How does a binder grip a surface that mixes charge with oily side chains? On this DUF3806 domain-containing protein from an Acidobacteriota bacterium, the site spans helices, strands and a loop, with acidic and polar groups lying beside hydrophobic ones. Covering an oily patch is usually favorable, but covering a charge costs it water that a partner must replace.

Target: MNQLKAIEENAELVINGVGRMCGVQLDYDEKSVEWLDGYIKRNRKDFDEKTVEKMTNILGSFLGECIRRNFGGEWKISENGFGIIFDSKNAVYPFAKTEKHLRNGSEDSIVGLYKMIPVVFNK

Starting nanobody: QVQLQESGGGLVQAGGSLRLSCAASGSIKNVLREGWYRQAPGKQREFVAISELGELKYAGSVKGRFTISRDNAKNTVYLQMNSLEPEDTAVYYCNVVSYPSAYWGQGTQVTVSA

Co-folded model of the target and the binder:
């Protein structure tokens, strides 16, 4: 699925682009999701609509890859969206969550989603 | 904000045909999946016909009778329904999935009389 290659490439842009530009070593882990949560908090109000769209794509890809690599699940398309599906009851939508964090702020925190998964989905 | 507008529903006698249309009010980027679902009274919503990454899929009960298609110039998805049966009576919903968004229409009633 060509979408998976695009997701992997976009997630690497977080590490090799945002991380390098800011002088921080990022990896696919919780510490990096926490750093990125702070990055959104510091910068979101300066982003115009085109930047929100671009940042949703690259940061949502990174968040989703952190989730998939550490908790499992699979990228899948469903009538409810494109996200990480664990089973019939348990799914998350990293792109949608990331967009809400960028637009609404900390009430829709990406690190909040990340930390919830092992507790709620028994992972 | 993009909205989906369904049309073409109504009352038809068994054996008849209808064509449902689903027009989007604007461009939806990166469409991954689009198609039609239906919900009959007292039943769960079920898929009818979808295009997912270019692959067409039909529910077994409609295969051979229903055809999904798209007119890119009009930004519209169609469901051609032939040889309609009373069991096809339902509210039909249009669905489009992209990232980051999923869109649903409000539904259109199709009633097939014996």
């Amino acid at each position: 699925m060509n979408q998976l290659k695009a997701i992997e490439e976009n997630a690497e842009l977080v590490i090799n682009g945002v991380g390098r530009m800011c002088g921080v070593q990022l990896d696919y882990d919780e510490k990096s999701v926490e750093w990125l949560d702070g990055y959104i908090k510091r910068n979101r109000k300066d982003f115009d609509e085109k930047t929100v769209e671009k940042m949703t794509n690259i940061l949502g890809s990174f968040l989703g890859e952190c989730i998939r690599r550490n908790f499992g699940g699979e990228w899948k398309i469903s009538e409810n969206g494109f996200g990480i599906i664990f089973d019939s009851k348990n799914a998350v939508y990293p792109f949608a969550k990331t967009e809400k964090h960028l637009r609404n702020g900390s009430e829709d925190s990406i690190v909040g989603l990340y930390k919830m998964i092992p507790v709620v989905f028994n992972k | 904000q993009v909205q989906l507008q369904e049309s073409g529903g109504g009352l038809v006698q068994a054996g008849g045909s209808l064509r449902l249309s689903c027009a989007a009010s604007g461009s939806i980027k990166n469409v991954l999946r689009e198609g039609w679902y239906r919900q009959a009274p007292g039943k769960q919503r079920e898929f009818v016909a979808i295009s997912e990454l270019g692959e067409l899929k039909y529910a077994g009960s409609v295969k051979g009778r229903f055809t999904i298609s798209r007119d890119n110039a009009k930004n519209t998805v169609y469901l051609q329904m032939n040889s309609l049966e009373p069991e096809d009576t339902a509210v039909y919903y249009c669905n489009v999935v992209s990232y980051p968004s999923a869109y649903w229409g409000q539904g259109t009633q199709v009633t097939v009389s014996a």

All structures and outcomes here are computed, and none is a laboratory measurement. Residues are numbered sequentially along each chain, not by an antibody scheme. Each step makes swaps in the parent, the best binder so far, and is compared with it.

## Step 1: Two CDR3 positions

Problem: Would N95T+V97H outcompete the parent for the target?

Solution: No, it is predicted to lose. In the parent, N95 packs against target E79 and hydrogen-bonds to its backbone, while V97 rests on target E79 and G81. The variant has no reliable pose, and neither swap can be singled out.

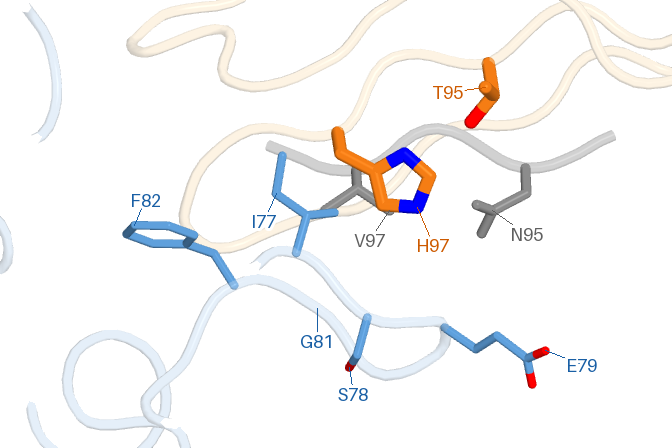
N95T+V97H near target E79 and G81, with old side chains gray, new ones orange and target residues blue. Throughout, dashed lines are the polar contacts of just the one model drawn; the text counts only contacts that most of the models share.

## Step 2: Position 97

Problem: Does V97T rate as positive, negative or null for affinity?

Solution: Negative, by prediction. Threonine keeps valine's shape but trades a methyl for a hydroxyl. No convincing pose emerges, suggesting that the spot against target E79 and G81 prefers a nonpolar group.

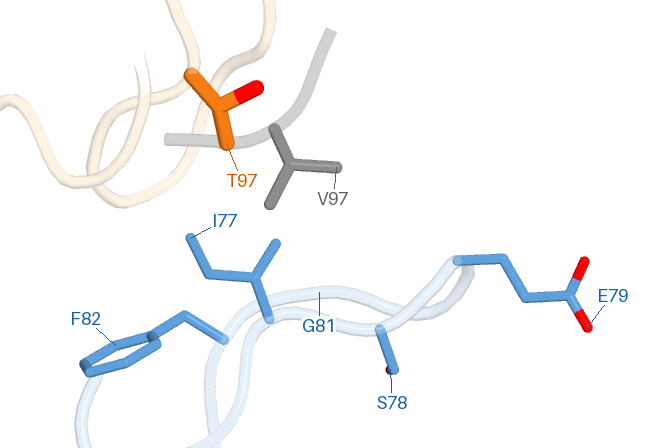
V97T beside target E79 and G81.

## Step 3: Position 101

Problem: Is S101R an upgrade?

Solution: Yes, a predicted upgrade. Serine in this CDR3 position makes no lasting contact, whereas arginine reaches helical target E99 and forms a salt bridge. That apparently outweighs the nearby positive charge of target R103. S101R joins the parent.

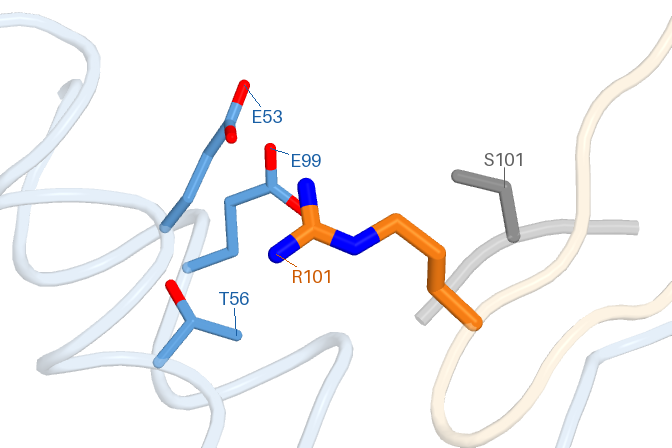
S101R with target E53, T56 and E99.

## Step 4: Position 33

Problem: Would R33Y make a stronger or weaker binder?

Solution: Weaker, as modelled. In CDR1, R33 lies along target I77, S78 and E79 and forms a salt bridge with the last. Tyrosine cannot supply that charge, and the variant's placement is uncertain.

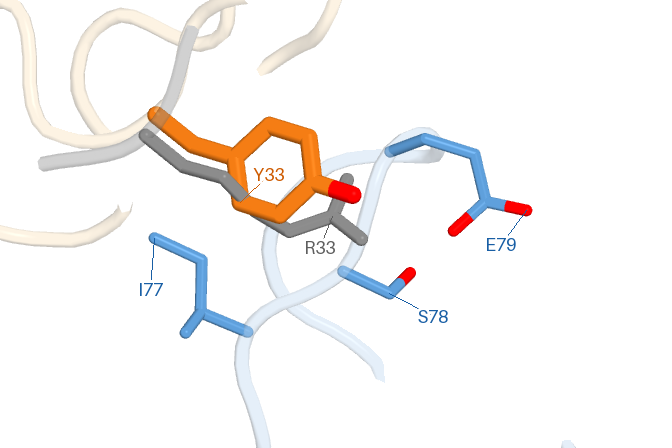
R33Y beside target I77, S78 and E79.

## Step 5: Positions 95 and 102

Problem: Would N95P+A102L beat the parent?

Solution: No, it is expected to lose badly. Proline cannot donate N95's hydrogen bond to the target E79 backbone, and leucine adds bulk where A102 meets target N80. Either could explain the lack of a credible pose.

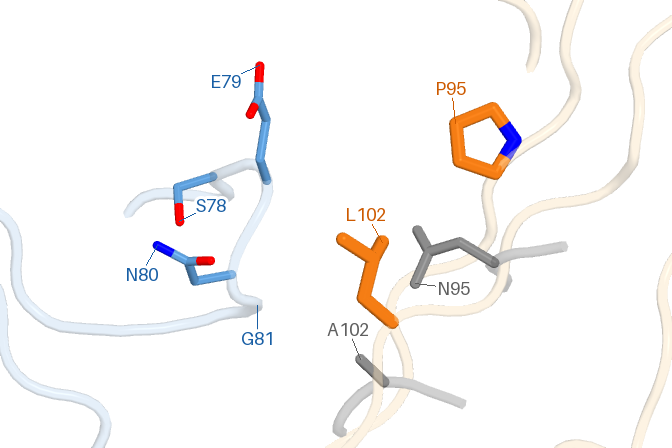
N95P+A102L by target E79 and N80.

## Step 6: Position 101

Problem: How does R101N rate for affinity?

Solution: Negative, in the prediction. The salt bridge to target E99 becomes a hydrogen bond from a neutral side chain, probably a poorer match for a carboxylate. Binder Y99 also loses its packing against target Q3.

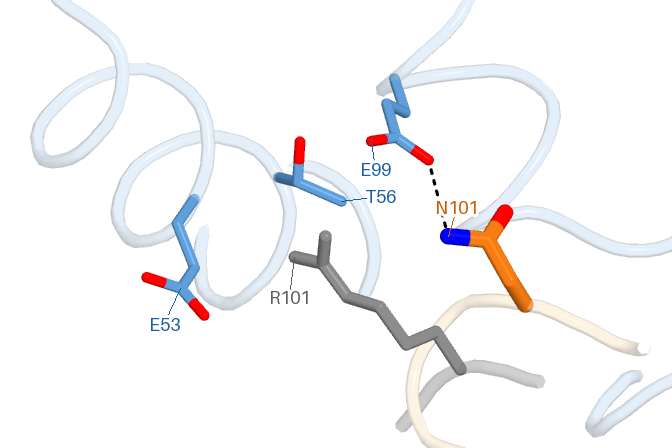
R101N with target E53, T56 and E99.

## Step 7: Position 102

Problem: Does A102Q upgrade the parent?

Solution: No, it is a large predicted downgrade. Alanine's methyl sits against target N80, and with glutamine no dependable pose is found. Together with step 5, this hints at little room beside the target loop.

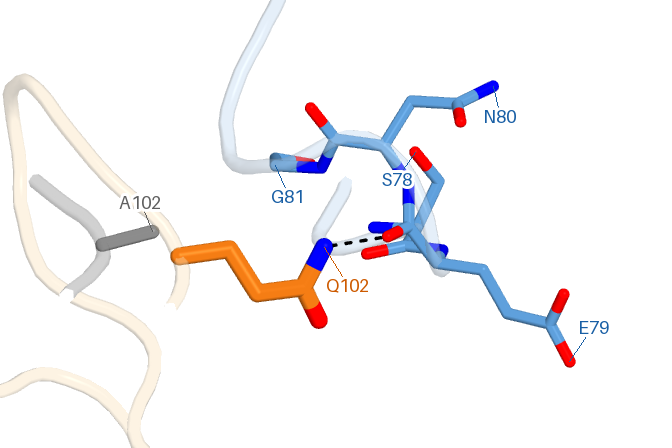
A102Q near target N80 and G81.

## Step 8: Position 33

Problem: With R33G, is binding stronger or weaker?

Solution: Weaker, by computation. Glycine keeps no stable contact with the target, giving up both the packing along target I77, S78 and E79 and the salt bridge.

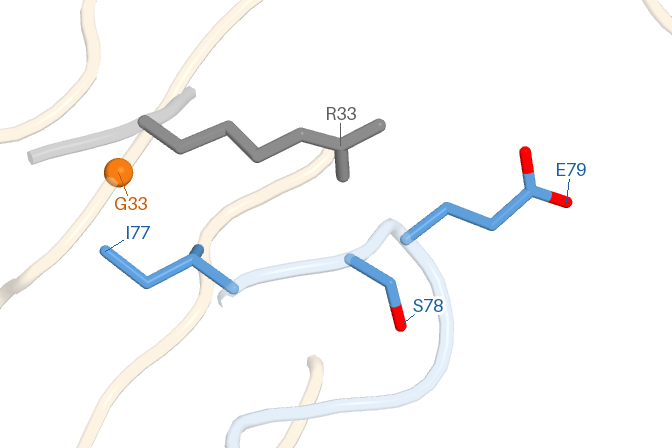
R33G beside target I77, S78 and E79.

## Step 9: Position 95

Problem: Could N95D outcompete the parent?

Solution: No, it is predicted to fall far behind, with no trustworthy pose. Aspartate matches asparagine's size but cannot donate the hydrogen bond to the target E79 backbone. It probably also repels that residue's carboxylate.

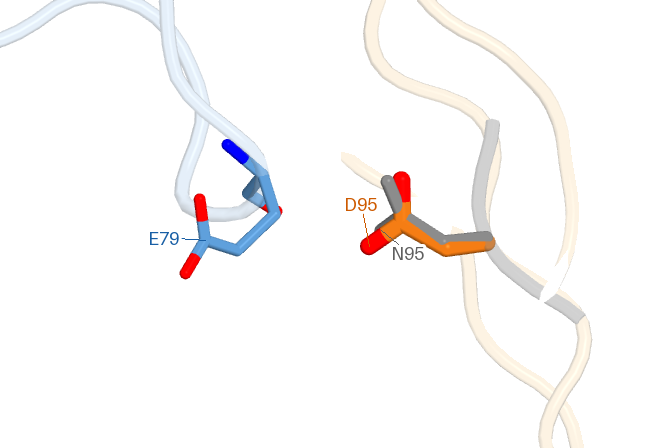
N95D near target E79, with the variant laid onto the parent's pose.

## Step 10: Two CDR1 positions

Problem: Is L32F+R33Y positive, negative or null for affinity?

Solution: Strongly negative, as computed. L32 nestles against target Q3, I77 and F82, and the variant cannot be placed reliably. R33Y already loses alone; phenylalanine may add crowding, but is not tested separately.

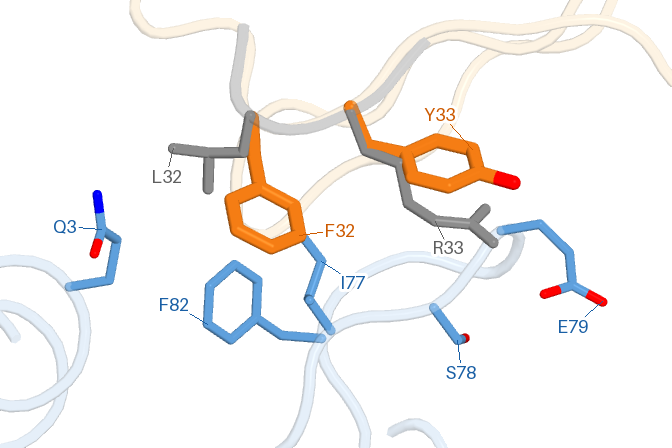
L32F+R33Y laid onto the parent's pose, with target I77, E79 and F82.

## Step 11: Position 32

Problem: Is L32V an upgrade?

Solution: No, more of a predicted sidegrade. Valine keeps the hydrophobic contacts with target I77 and F82 but no longer reaches Q3. Binder Y99 gains a hydrogen bond to target Q3, and binder P100 touches target E99, perhaps compensating. The parent keeps leucine.

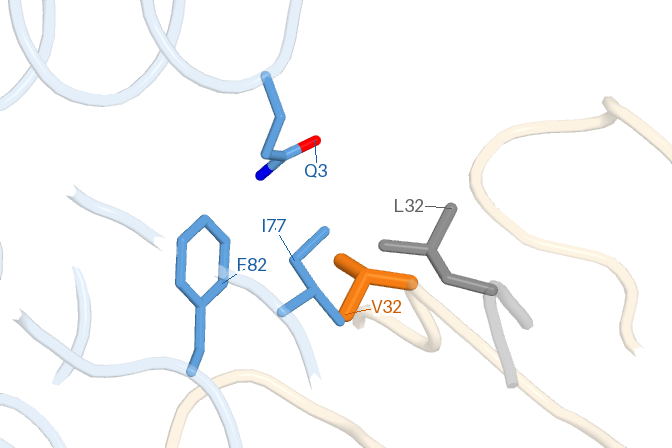
L32V with target Q3, I77 and F82.

## Step 12: Positions 32 and 95

Problem: Would L32I+N95Y strengthen or weaken binding?

Solution: Predicted binding is much weaker, and the pose is unresolved. Isoleucine is a mild change against target I77 and F82, while tyrosine replaces N95's compact amide at target E79. Step 9 makes N95Y the likelier cause, though the swaps are not separated.

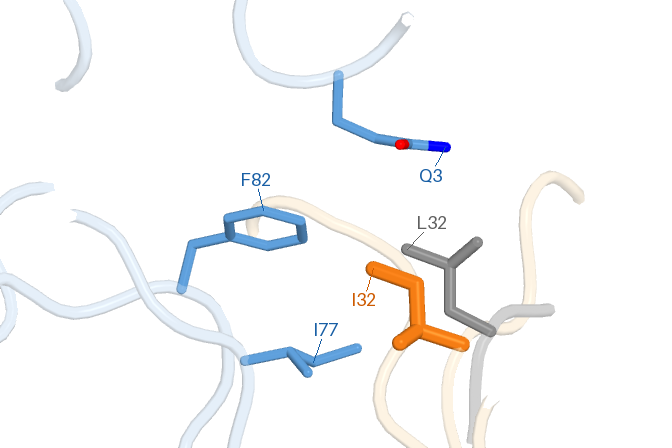
L32I laid onto the parent's pose, with target Q3, I77 and F82.

## Step 13: Position 100

Problem: Would P100Y outcompete the parent?

Solution: Yes, it is predicted to win. Proline touches target F95 and makes a backbone-to-backbone hydrogen bond with target F82. Tyrosine gives up that bond but keeps F95, adds packing on target T56 and hydrogen-bonds to target N57.

Binder K29 also gains a salt bridge to target E53, and binder Y99 a hydrogen bond to target Q3. The wider contact plausibly explains the gain, and P100Y is carried forward.

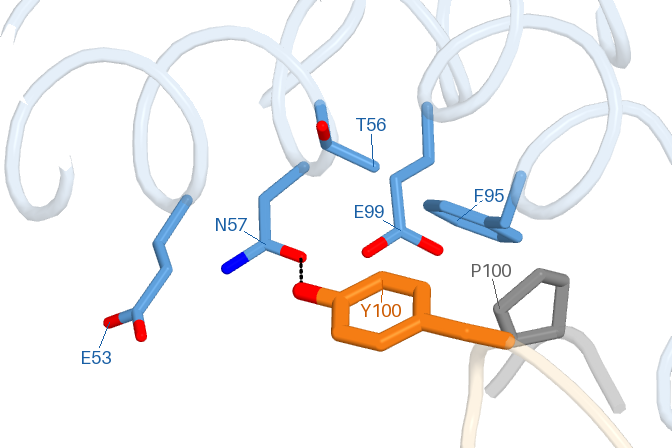
P100Y with target T56, N57 and F95, the old binder laid onto the new pose.

## Step 14: Position 99

Problem: How does Y99R rate for affinity?

Solution: Positive, by prediction. Arginine keeps the hydrogen bond to target Q3 and packs on target F95 instead of Q3 and F82. Arginine can pair well with an aromatic ring, but these contacts do not clearly explain the gain. Y99R is kept.

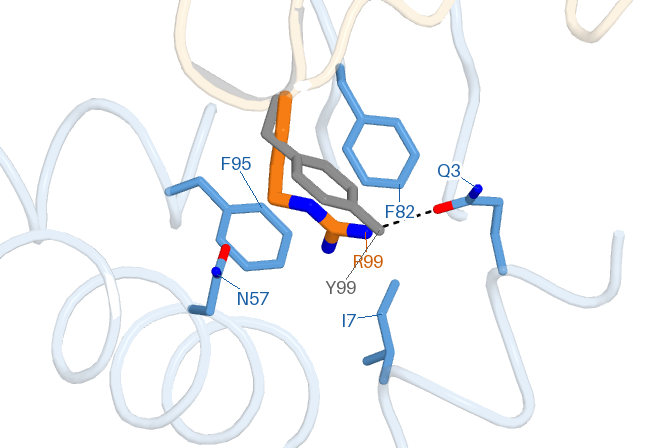
Y99R with target Q3, F82 and F95.

## Step 15: Position 101

Problem: Is R101F an upgrade?

Solution: No, a modelled downgrade. Phenylalanine leans on target E99 without pairing its charge. Binder R99 picks up contact with target F82, apparently too little to repay the lost salt bridge.

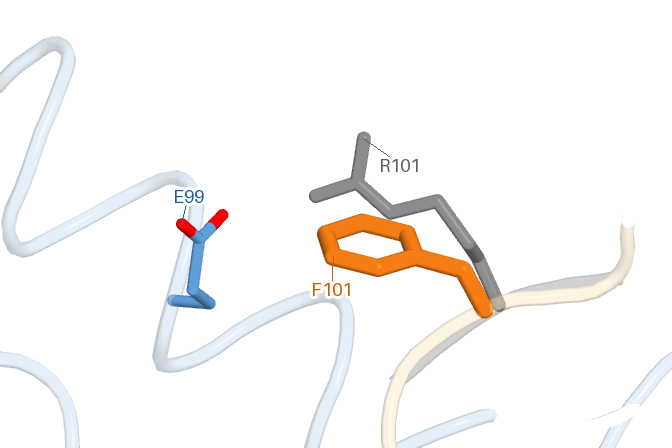
R101F beside target E99.

## Step 16: Positions 33 and 99

Problem: Would R33Y+R99F give a stronger or weaker binder?

Solution: Much weaker, in the prediction. Y33 packs along target I77, S78 and E79 without the salt bridge. F99 covers target Q3, F82 and F95 but loses the Q3 hydrogen bond.

Binder E52 also leaves target I77, and binder R101 approaches the like charge of target R103. Packing seems a poor substitute for the polar links, though each swap's share is unknown.

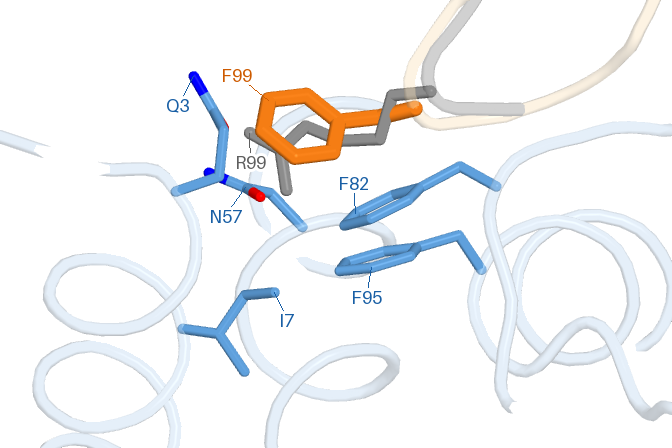
R99F with target Q3, F82 and F95.

## Step 17: Positions 100 and 101

Problem: Would Y100S+R101F beat the parent?

Solution: Yes, it is expected to. Serine gives up tyrosine's contacts with target T56 and N57, keeps F95 and hydrogen-bonds to target E99. F101 loses the salt bridge but spreads across target A96, E99 and K100. Binder R99 trades its bond to target Q3 for packing on target N57.

R101F alone loses in step 15, so serine makes the difference when phenylalanine is present. It may free room for the ring while giving the target's carboxylate a polar partner. Both swaps are carried forward.

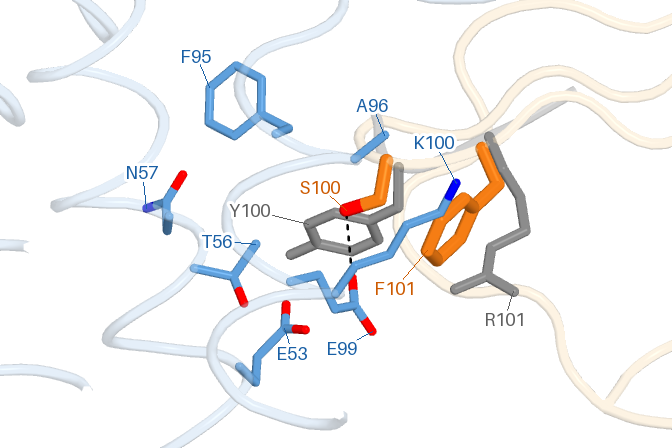
Y100S+R101F with target F95, A96, E99 and K100.

## Step 18: Position 33

Problem: In this parent, is R33Y positive, negative or null for affinity?

Solution: Strongly negative, as modelled. Tyrosine still packs on target I77 and S78 and touches E79, but the salt bridge is gone. That points to charge as arginine's main contribution.

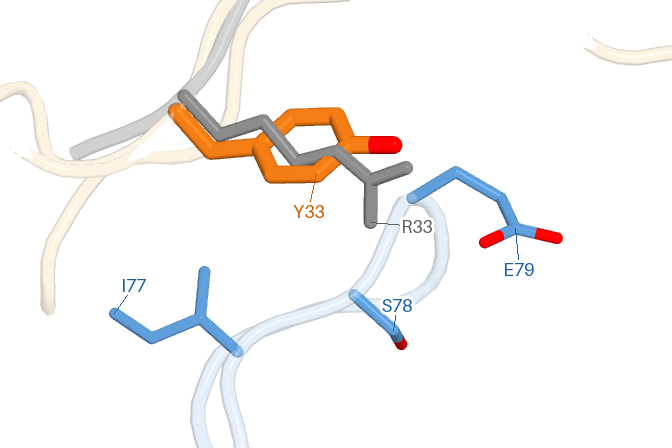
R33Y beside target I77, S78 and E79.

## What this target wants

The best design comes from step 17 and differs from the start by Y99R+P100S+S101F. It is predicted to bind far better, with a confidently modelled interface.

Final nanobody: QVQLQESGGGLVQAGGSLRLSCAASGSIKNVLREGWYRQAPGKQREFVAISELGELKYAGSVKGRFTISRDNAKNTVYLQMNSLEPEDTAVYYCNVVSRSFAYWGQGTQVTVSA

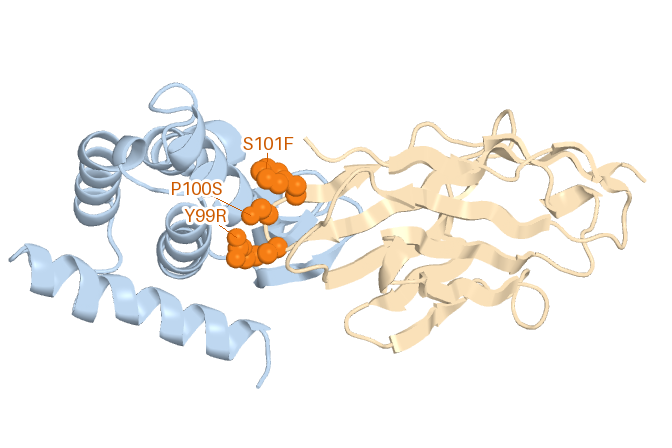
The final complex, with the target pale blue, the binder pale orange and side chains that differ from the start as orange spheres.

The predictions favor keeping the binder residues around target E79: R33 for the salt bridge, N95 for the backbone hydrogen bond and nonpolar V97 for packing. Framework Y37 and W104 also touch it but are untested. Beside target N80, small A102 is preferred. Leucine or valine at binder 32 suits target I77 and F82.

The gains come where CDR3 meets the target helices. There the predictions favor R99 against target T56, N57 and F95, with S100 bonding to target E99 and F101 lying across target A96, E99 and K100. Binder positions 100 and 101 are best chosen together, since arginine beats phenylalanine at 101 when 100 is tyrosine.

They disfavor removing the charge at binder 33, putting an acid at 95, adding polarity at 97, enlarging 102, or covering target E99 with a ring while leaving it no polar partner.